# Nanobody substitutions at the interface with a RelE/StbE family toxin

The target is a RelE/StbE family addiction module toxin from Methylopila.

Target sequence: MIVRYTARARDHLRAIGDHIGQDDPIAAGRVLDRIGQAVSRLEAFPLSGRRGRRRGSYELLVPRLPYIVVYRMREDYVDILGVFHAARHPSTRTKP

Starting nanobody, numbered sequentially along the chain: QVQLQESGGGLVQAGGSLRLSCAASGGTFSTYNAGWFRQAPGKEREFVAASYVLIGITYYADSVRGRFTISRDNAKNTVYLEMNSLKPEDTAVYYCAARGDPGSFNFGEGEIDFWGQGTQVTVSS

Structure prediction before any mutation:
């Protein structure tokens, strides 16, 4: 499957990168790279995330980082809908 | 075979401006992460600026932030570094750098796929 980033997801990545990059542009690139590597694995393993809150959505926790990738599968595409900080994402606050 | 060719270097007075160009052949900047490094005499090569094609973000070293601007012209397959308010400390050989995978965001020196040959910038006081 082919990964595509939505405009919202690109804006989320930009905000993450700008926040870190104010102090350390190389570190910002490394954090974004870890997110990008996790996303790229969805090309081969699109079901590796858990089911998301919205119907048809999925959530992938980025290994060793506090970020969740929200995505949706289409016929030939994985659409990246957003990238959220795990502590502030609704699914990490799901009630019993 | 991807080749990167810098141009636009030269001698400029302190406070002046200069625009470097990097033209690509055998590949395309429309799908590359691109940037600039520099190496002053007796120093290690250091990061200057990066442009990430997929997410439209640019980053700058602290020493050049607010003075330098990286930009792209995909129609000309060229990346630019516009340098303003130049200081003698900016004197260096400037290298164009690119990564061929737009999803690879680490722009550390050891991760660069393609290097230009460099262009000299000399800022006199």
């Amino acid at each position: 499957m082919i990964v595509r980033y939505t405009a919202r997801a690109r804006d989320h990545l930009r905000a993450i990168g700008d926040h870190i990059g104010q102090d350390d542009p190389i570190a910002a690139g490394r954090v974004l790279d870890r997110i990008g590597q996790a996303v790229s694995r969805l090309e081969a393993f699109p079901l590796s995330g858990r089911r998301g809150r919205r119907r048809g959505s999925y959530e992938l926790l980025v290994p060793r980082l506090p970020y969740i990738v929200v995505y949706r599968m289409r016929e030939d595409y994985v659409d990246i809908l957003g990238v959220f900080h795990a502590a502030r994402h609704p699914s990490t606050r799901t009630k019993p | 075979q991807v080749q990167l060719q810098e141009s636009g270097g030269g001698l400029v007075q302190a406070g002046g401006s200069l625009r470097l160009s990097c033209a690509a052949s055998g590949g395309t900047f429309s799908t590359y992460n691109a940037g600039w490094f520099r190496q002053a005499p007796g120093k290690e090569r250091e990061f200057v600026a990066a442009s990430y094609v997929l997410i439209g973000i640019t980053y700058y070293a602290d020493s050049v932030r607010g003075r330098f601007t990286i930009s792209r012209d995909n129609a000309k397959n060229t990346v630019y570094l516009e340098m303003n308010s130049l200081k003698p400390e900016d004197t260096a050989v400037y290298y164009c750098a690119a990564r061929g995978d737009p999803g690879s965001f680490n722009f550390g020196e050891g991760e660069i796929d393609f290097w230009g040959q460099g262009t000299q910038v000399t800022v006199s006081s």

All structures and outcomes here are computed, and no binding measurement backs any of them.

## CDR3 positions 104, 108 and 99

Trial 1 makes two substitutions in the binder's CDR3, S to R at position 104 and G to A at position 108. Neither original residue has assignable contacts, because the starting design has no reliable modelled placement on the target. Predicted affinity increases, and the variant becomes the running best. R104 forms a salt bridge with target D33 and lies against target Q37, while A108 makes no consistent contact. The new charge pair is a plausible reason, but alanine could also stiffen the loop, and the trial does not separate the two.

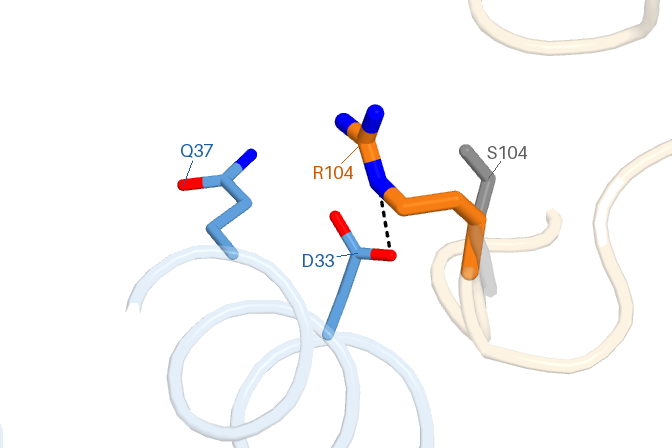
S to R at position 104 is shown with target D33 and Q37, with the old side chain in gray, the new one in orange and target residues in blue. The close-ups each come from a single predicted structure, whose polar contacts are dashed; a bond that most other predictions lack is treated as absent in the text.

Trial 2 substitutes R to N at position 99, where the binder's arginine also forms a salt bridge with target D33. The change is expected to reduce affinity and is not kept. The variant has no dependable docking position. Asparagine is shorter and uncharged, so the lost salt bridge is the likely cause, even with R104 still present.

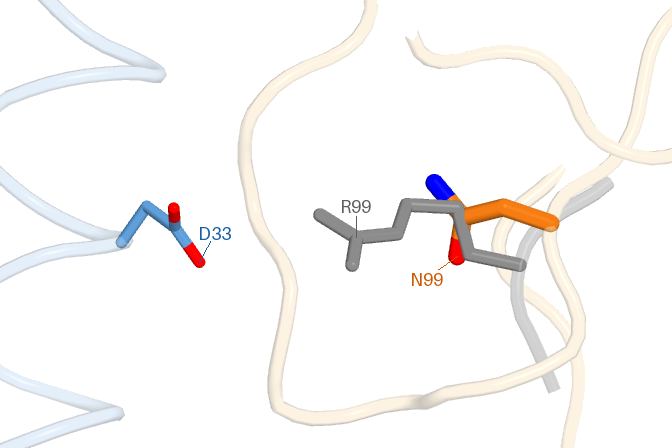
R to N at position 99 is shown with target D33.

## The contact surface of CDR2 and position 105

In trial 3, the substitution is Y to T at position 52 in CDR2, a tyrosine that only grazes target G29. By the model, this variant is less likely to bind, and the running best stands. No clear binding arrangement emerges. So faint a contact does not explain the loss, although the ring may help to support the binder's loops.

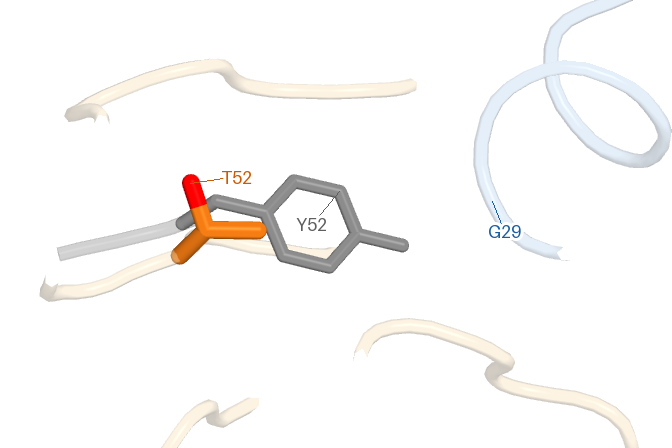
Y to T at position 52 is shown with target G29.

Trial 4 tests F to E at position 105 in CDR3. The phenylalanine rests on target G29, L32 and D33, and its backbone hydrogen-bonds to D33. Predicted affinity decreases sharply, so F105 stays. The model cannot place the variant with confidence. Glycine leaves a shallow space on a helix that a flat ring can cover, and glutamate probably suits neither that space nor the nonpolar L32 beside it.

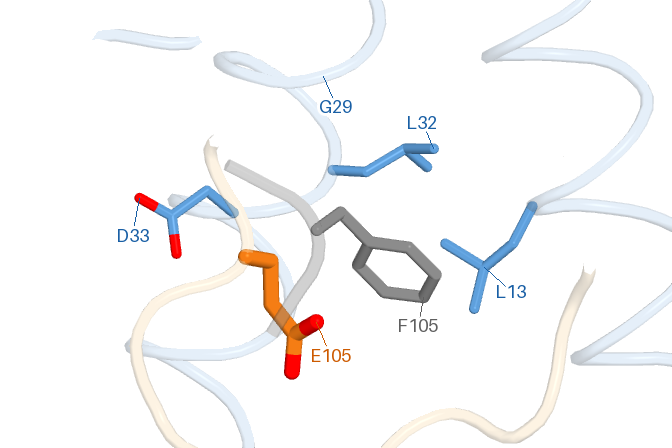
F to E at position 105 is shown with target L13, G29, L32 and D33.

Trial 5 combines L to N at position 54 with I to Q at position 57. Binder L54 sits against target Y5 and R10, and binder I57 against target R14 and G17. The pair is predicted to diminish binding greatly and is dropped. The position of the nanobody becomes uncertain. Both substitutions exchange hydrocarbon for a polar amide, which likely weakens packing against the tyrosine ring and the arginine stems, though their individual shares are unknown.

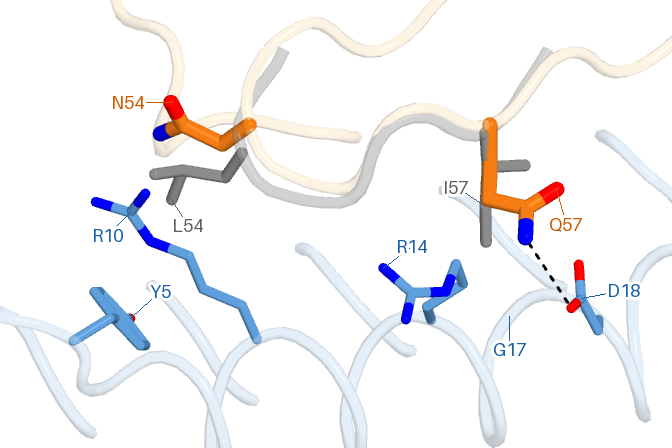
L to N at position 54 and I to Q at position 57 are shown with target Y5, R10, R14, G17 and D18.

Trial 6 introduces I to W at position 55. The isoleucine nestles among target R10, L13 and R14, with a backbone hydrogen bond to R14. The substitution is predicted to be very damaging, leaving the running best unchanged. No trustworthy complex is obtained. Tryptophan is also hydrophobic, so its bulk and shape are the more likely problem in this stretch of helix.

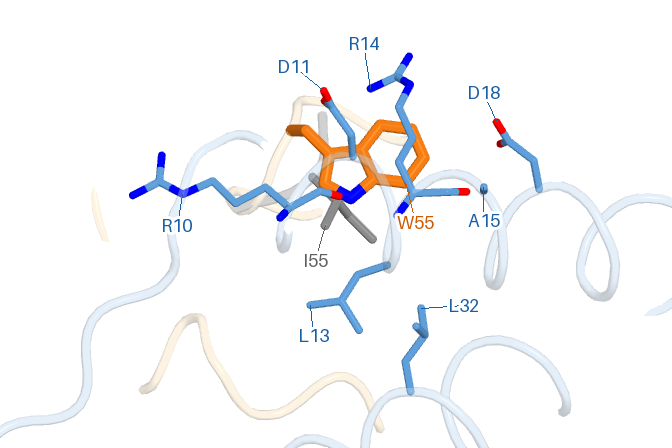
I to W at position 55, laid onto the earlier design's pose, is shown with target R10, L13, R14 and neighbouring residues.

Trial 7 substitutes F to Y at position 105, the ring that covers target G29, L32 and D33. This is predicted to be tolerated, with essentially no change, and the running best retains phenylalanine. Y105 meets the same target residues and keeps the backbone hydrogen bond to D33. The shared six-membered ring appears to supply the fit, with no evident benefit from the hydroxyl.

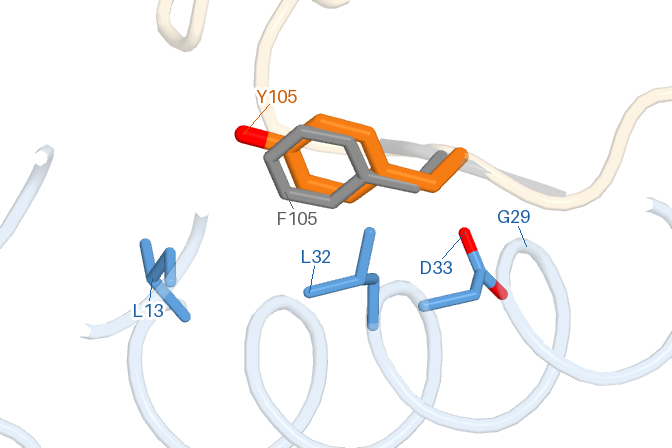
F to Y at position 105 is shown with target L13, G29, L32 and D33.

Trial 8 pairs Y to D at position 52 with F to W at position 105. Both original rings reach target G29, Y52 only lightly, and F105 also contacts L32 and D33. The combination is expected to reduce affinity substantially and is discarded. It yields no reliable placement. Tryptophan may be too large, but trial 3 suggests that losing Y52 is costly by itself, so the effect of W105 remains unresolved.

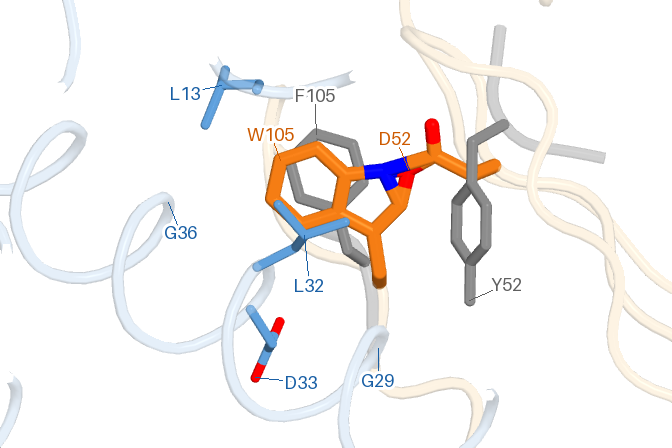
Y to D at position 52 and F to W at position 105 are shown with target L13, G29, L32, D33 and G36.

## The surroundings of target D33 and Y5

Trial 9 makes the substitution R to D at position 99, the binder arginine paired with target D33. Predicted affinity decreases steeply, and R99 is retained. The model finds no convincing complex. Like asparagine, aspartate cannot preserve the salt bridge, and its negative charge may account for the larger loss.

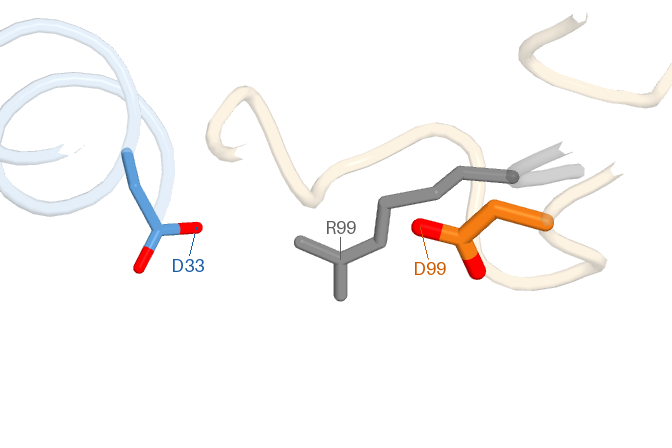
R to D at position 99 is shown with target D33.

Trial 10 joins L to I at position 54 with F to N at position 105. The leucine contacts target Y5 and R10, and the phenylalanine contacts target G29, L32 and D33. The variant is much less likely to bind, by the model, and is set aside. Its docking position is unresolved. Removal of the ring is a plausible cause, as in trial 4, but this trial cannot distinguish it from the change at position 54.

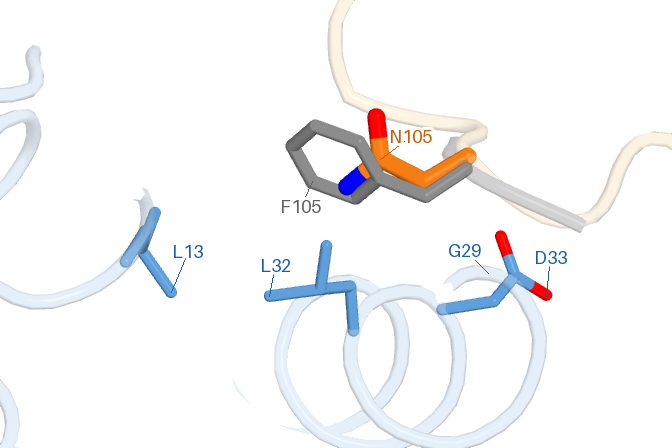
F to N at position 105, laid onto the earlier design's pose, is shown with target L13, G29, L32 and D33.

Trial 11 tests N to D at position 106 in CDR3. The asparagine lies against target D33 and hydrogen-bonds to it through the backbone. The substitution is predicted to boost binding greatly, and it joins R104 and A108 in the new running best. D106 keeps both interactions while bringing a negative charge close to D33, which would ordinarily be unfavorable. The contacts therefore do not explain the gain. One conjecture is that the binder's R99 and R104 offset the charge and that aspartate steadies the loop.

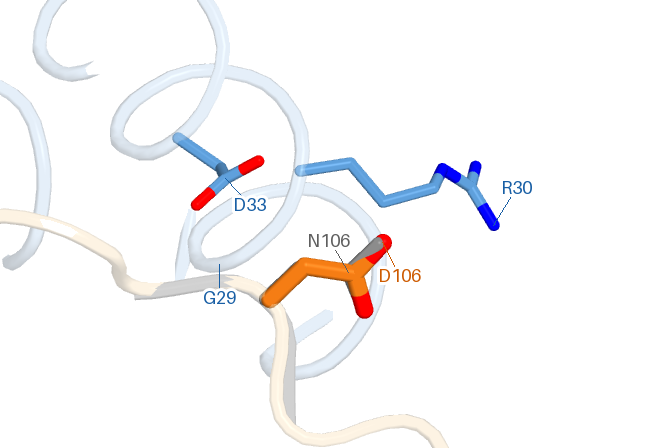
N to D at position 106 is shown with target G29, R30 and D33.

## Position 105 with CDR1 and CDR2

Trial 12 makes F to N at position 105 alone, replacing the ring that lies over target G29, L32 and D33. Predicted affinity decreases markedly, so the running best holds. The nanobody can no longer be positioned reliably. This isolates the substitution and suggests that a small polar amide cannot replace the ring's broad nonpolar surface, even with D106 present.

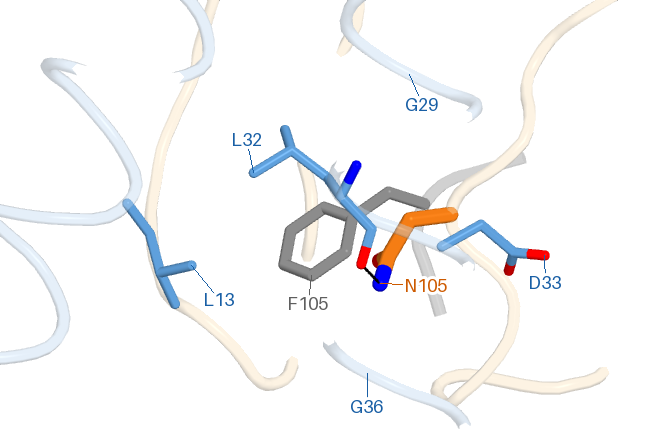
F to N at position 105 is shown with target L13, G29, L32, D33 and G36.

Trial 13 combines T to S at position 28 in CDR1 with F to N at position 105. Binder T28 has no persistent contact with the target, while F105 meets target G29, L32 and D33. The pair is predicted to be highly damaging and is not carried forward. Again there is no well-defined complex. N105 is probably sufficient to explain the result, and S28 shows no sign of compensating.

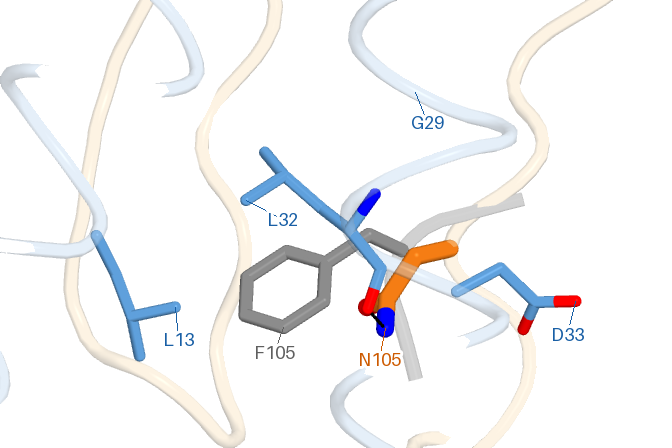
F to N at position 105 is shown with target L13, G29, L32 and D33.

In trial 14, the only substitution is L to I at position 54, which rests against target Y5 and R10. It is expected to reduce affinity, and leucine stays. I54 still touches both residues, but binder I55 loses contact with target R10 and R14, and binder F105 with target G29. Isoleucine branches closer to the backbone than leucine does, which may disturb the seating of CDR2 and loosen packing elsewhere.

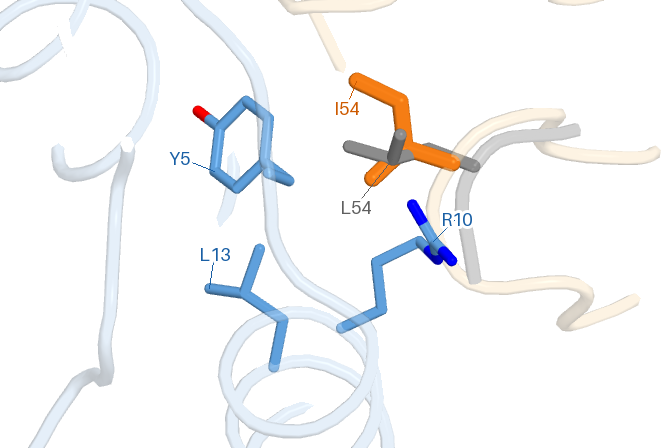
L to I at position 54 is shown with target Y5, R10 and L13.

Trial 15 applies L to I at position 54 and F to N at position 105 together, now with D106 present. The original residues contact target Y5 and R10, and target G29, L32 and D33, respectively. The pair is predicted to diminish binding severely and is rejected. The nanobody shifts, leaving I54 just brushing Y5 and N105 touching only D33, with its backbone hydrogen bond intact.

Binder I55 moves from target R10 and R14 to Y5, binder I57 gives up target G17 and gains R10, and binder Y52 reaches target L32. These new contacts apparently fail to replace the original packing, consistent with the predicted cost of each substitution alone.

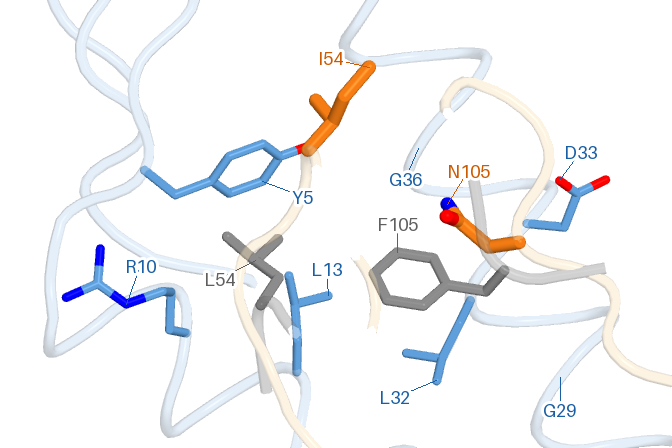
L to I at position 54 and F to N at position 105 are shown with target Y5, R10, L13, G29, L32, D33 and G36.

Trial 16 combines T to N at position 31 in CDR1 with F to N at position 105. Binder T31 makes no lasting target contact, whereas F105 covers target G29, L32 and D33. By the model, the variant is far less likely to bind, and the running best is unchanged. N31 likewise makes no consistent contact. N105 touches L32 and D33, keeps the backbone hydrogen bond to D33 and adds one to the backbone of L32, but misses G29.

The nanobody also shifts. Binder F47, I55 and I57 gain contacts with target P25, Y5 and R10, respectively, while L54 leaves Y5 and R10, and I55 leaves R10. The added hydrogen bond seems a poor exchange for the ring and the original CDR2 fit.

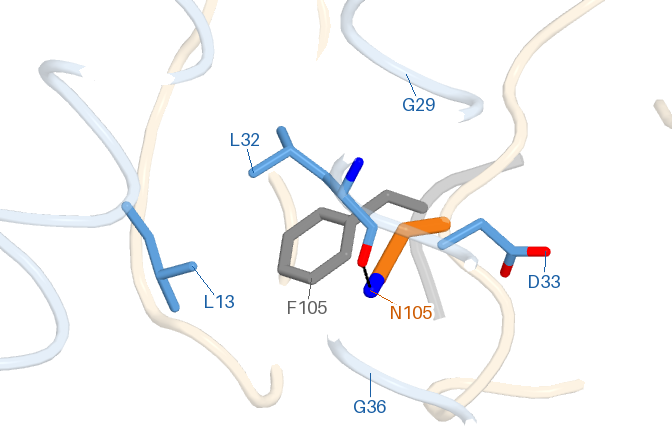
F to N at position 105 is shown with target L13, G29, L32, D33 and G36.

## The resulting interface

The best design overall comes from trial 11 and carries S to R at position 104, N to D at position 106 and G to A at position 108. Its predicted binding is far better than that of the starting nanobody, and its interface is modelled with moderate confidence.

Final sequence: QVQLQESGGGLVQAGGSLRLSCAASGGTFSTYNAGWFRQAPGKEREFVAASYVLIGITYYADSVRGRFTISRDNAKNTVYLEMNSLKPEDTAVYYCAARGDPGRFDFAEGEIDFWGQGTQVTVSS

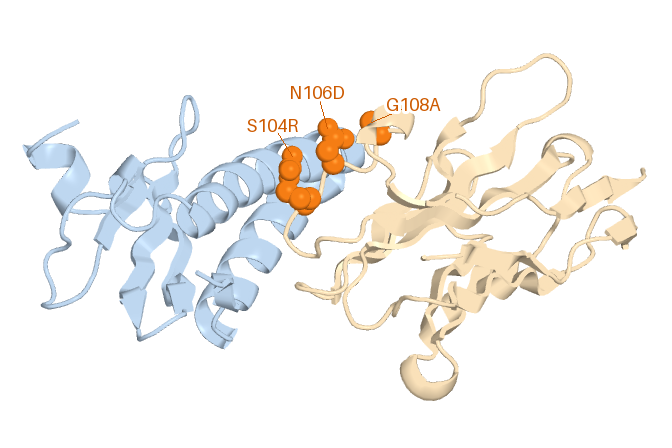
The whole final complex is shown with the target in pale blue, the binder in pale orange and the side chains that differ from the start as orange spheres.

The predictions favor a binder whose CDR3 surrounds target D33. Arginines at binder positions 99 and 104 form salt bridges to it, although R104 is introduced only together with A108. Position 105 favors phenylalanine or tyrosine over target G29, L32 and D33. Position 106 favors aspartate over asparagine despite the nearby like charge, so charge pairing alone is an incomplete guide.

In CDR2, the predictions favor medium-sized aliphatic side chains, with L54 against target Y5 and R10, I55 against R10, L13 and R14, and I57 against R14 and G17. Binder Y52 appears worth keeping despite its marginal contact. Binder Y59, which is never varied, hydrogen-bonds to the backbone of target G17 and lies along G21, P25 and A28.

The predictions argue against asparagine or aspartate at binder position 99, glutamate or asparagine at 105, threonine at 52, tryptophan at 55, and polar amides at 54 and 57 together. Even isoleucine in place of L54 is disfavored, which suggests that this surface needs a matching shape as well as hydrophobicity.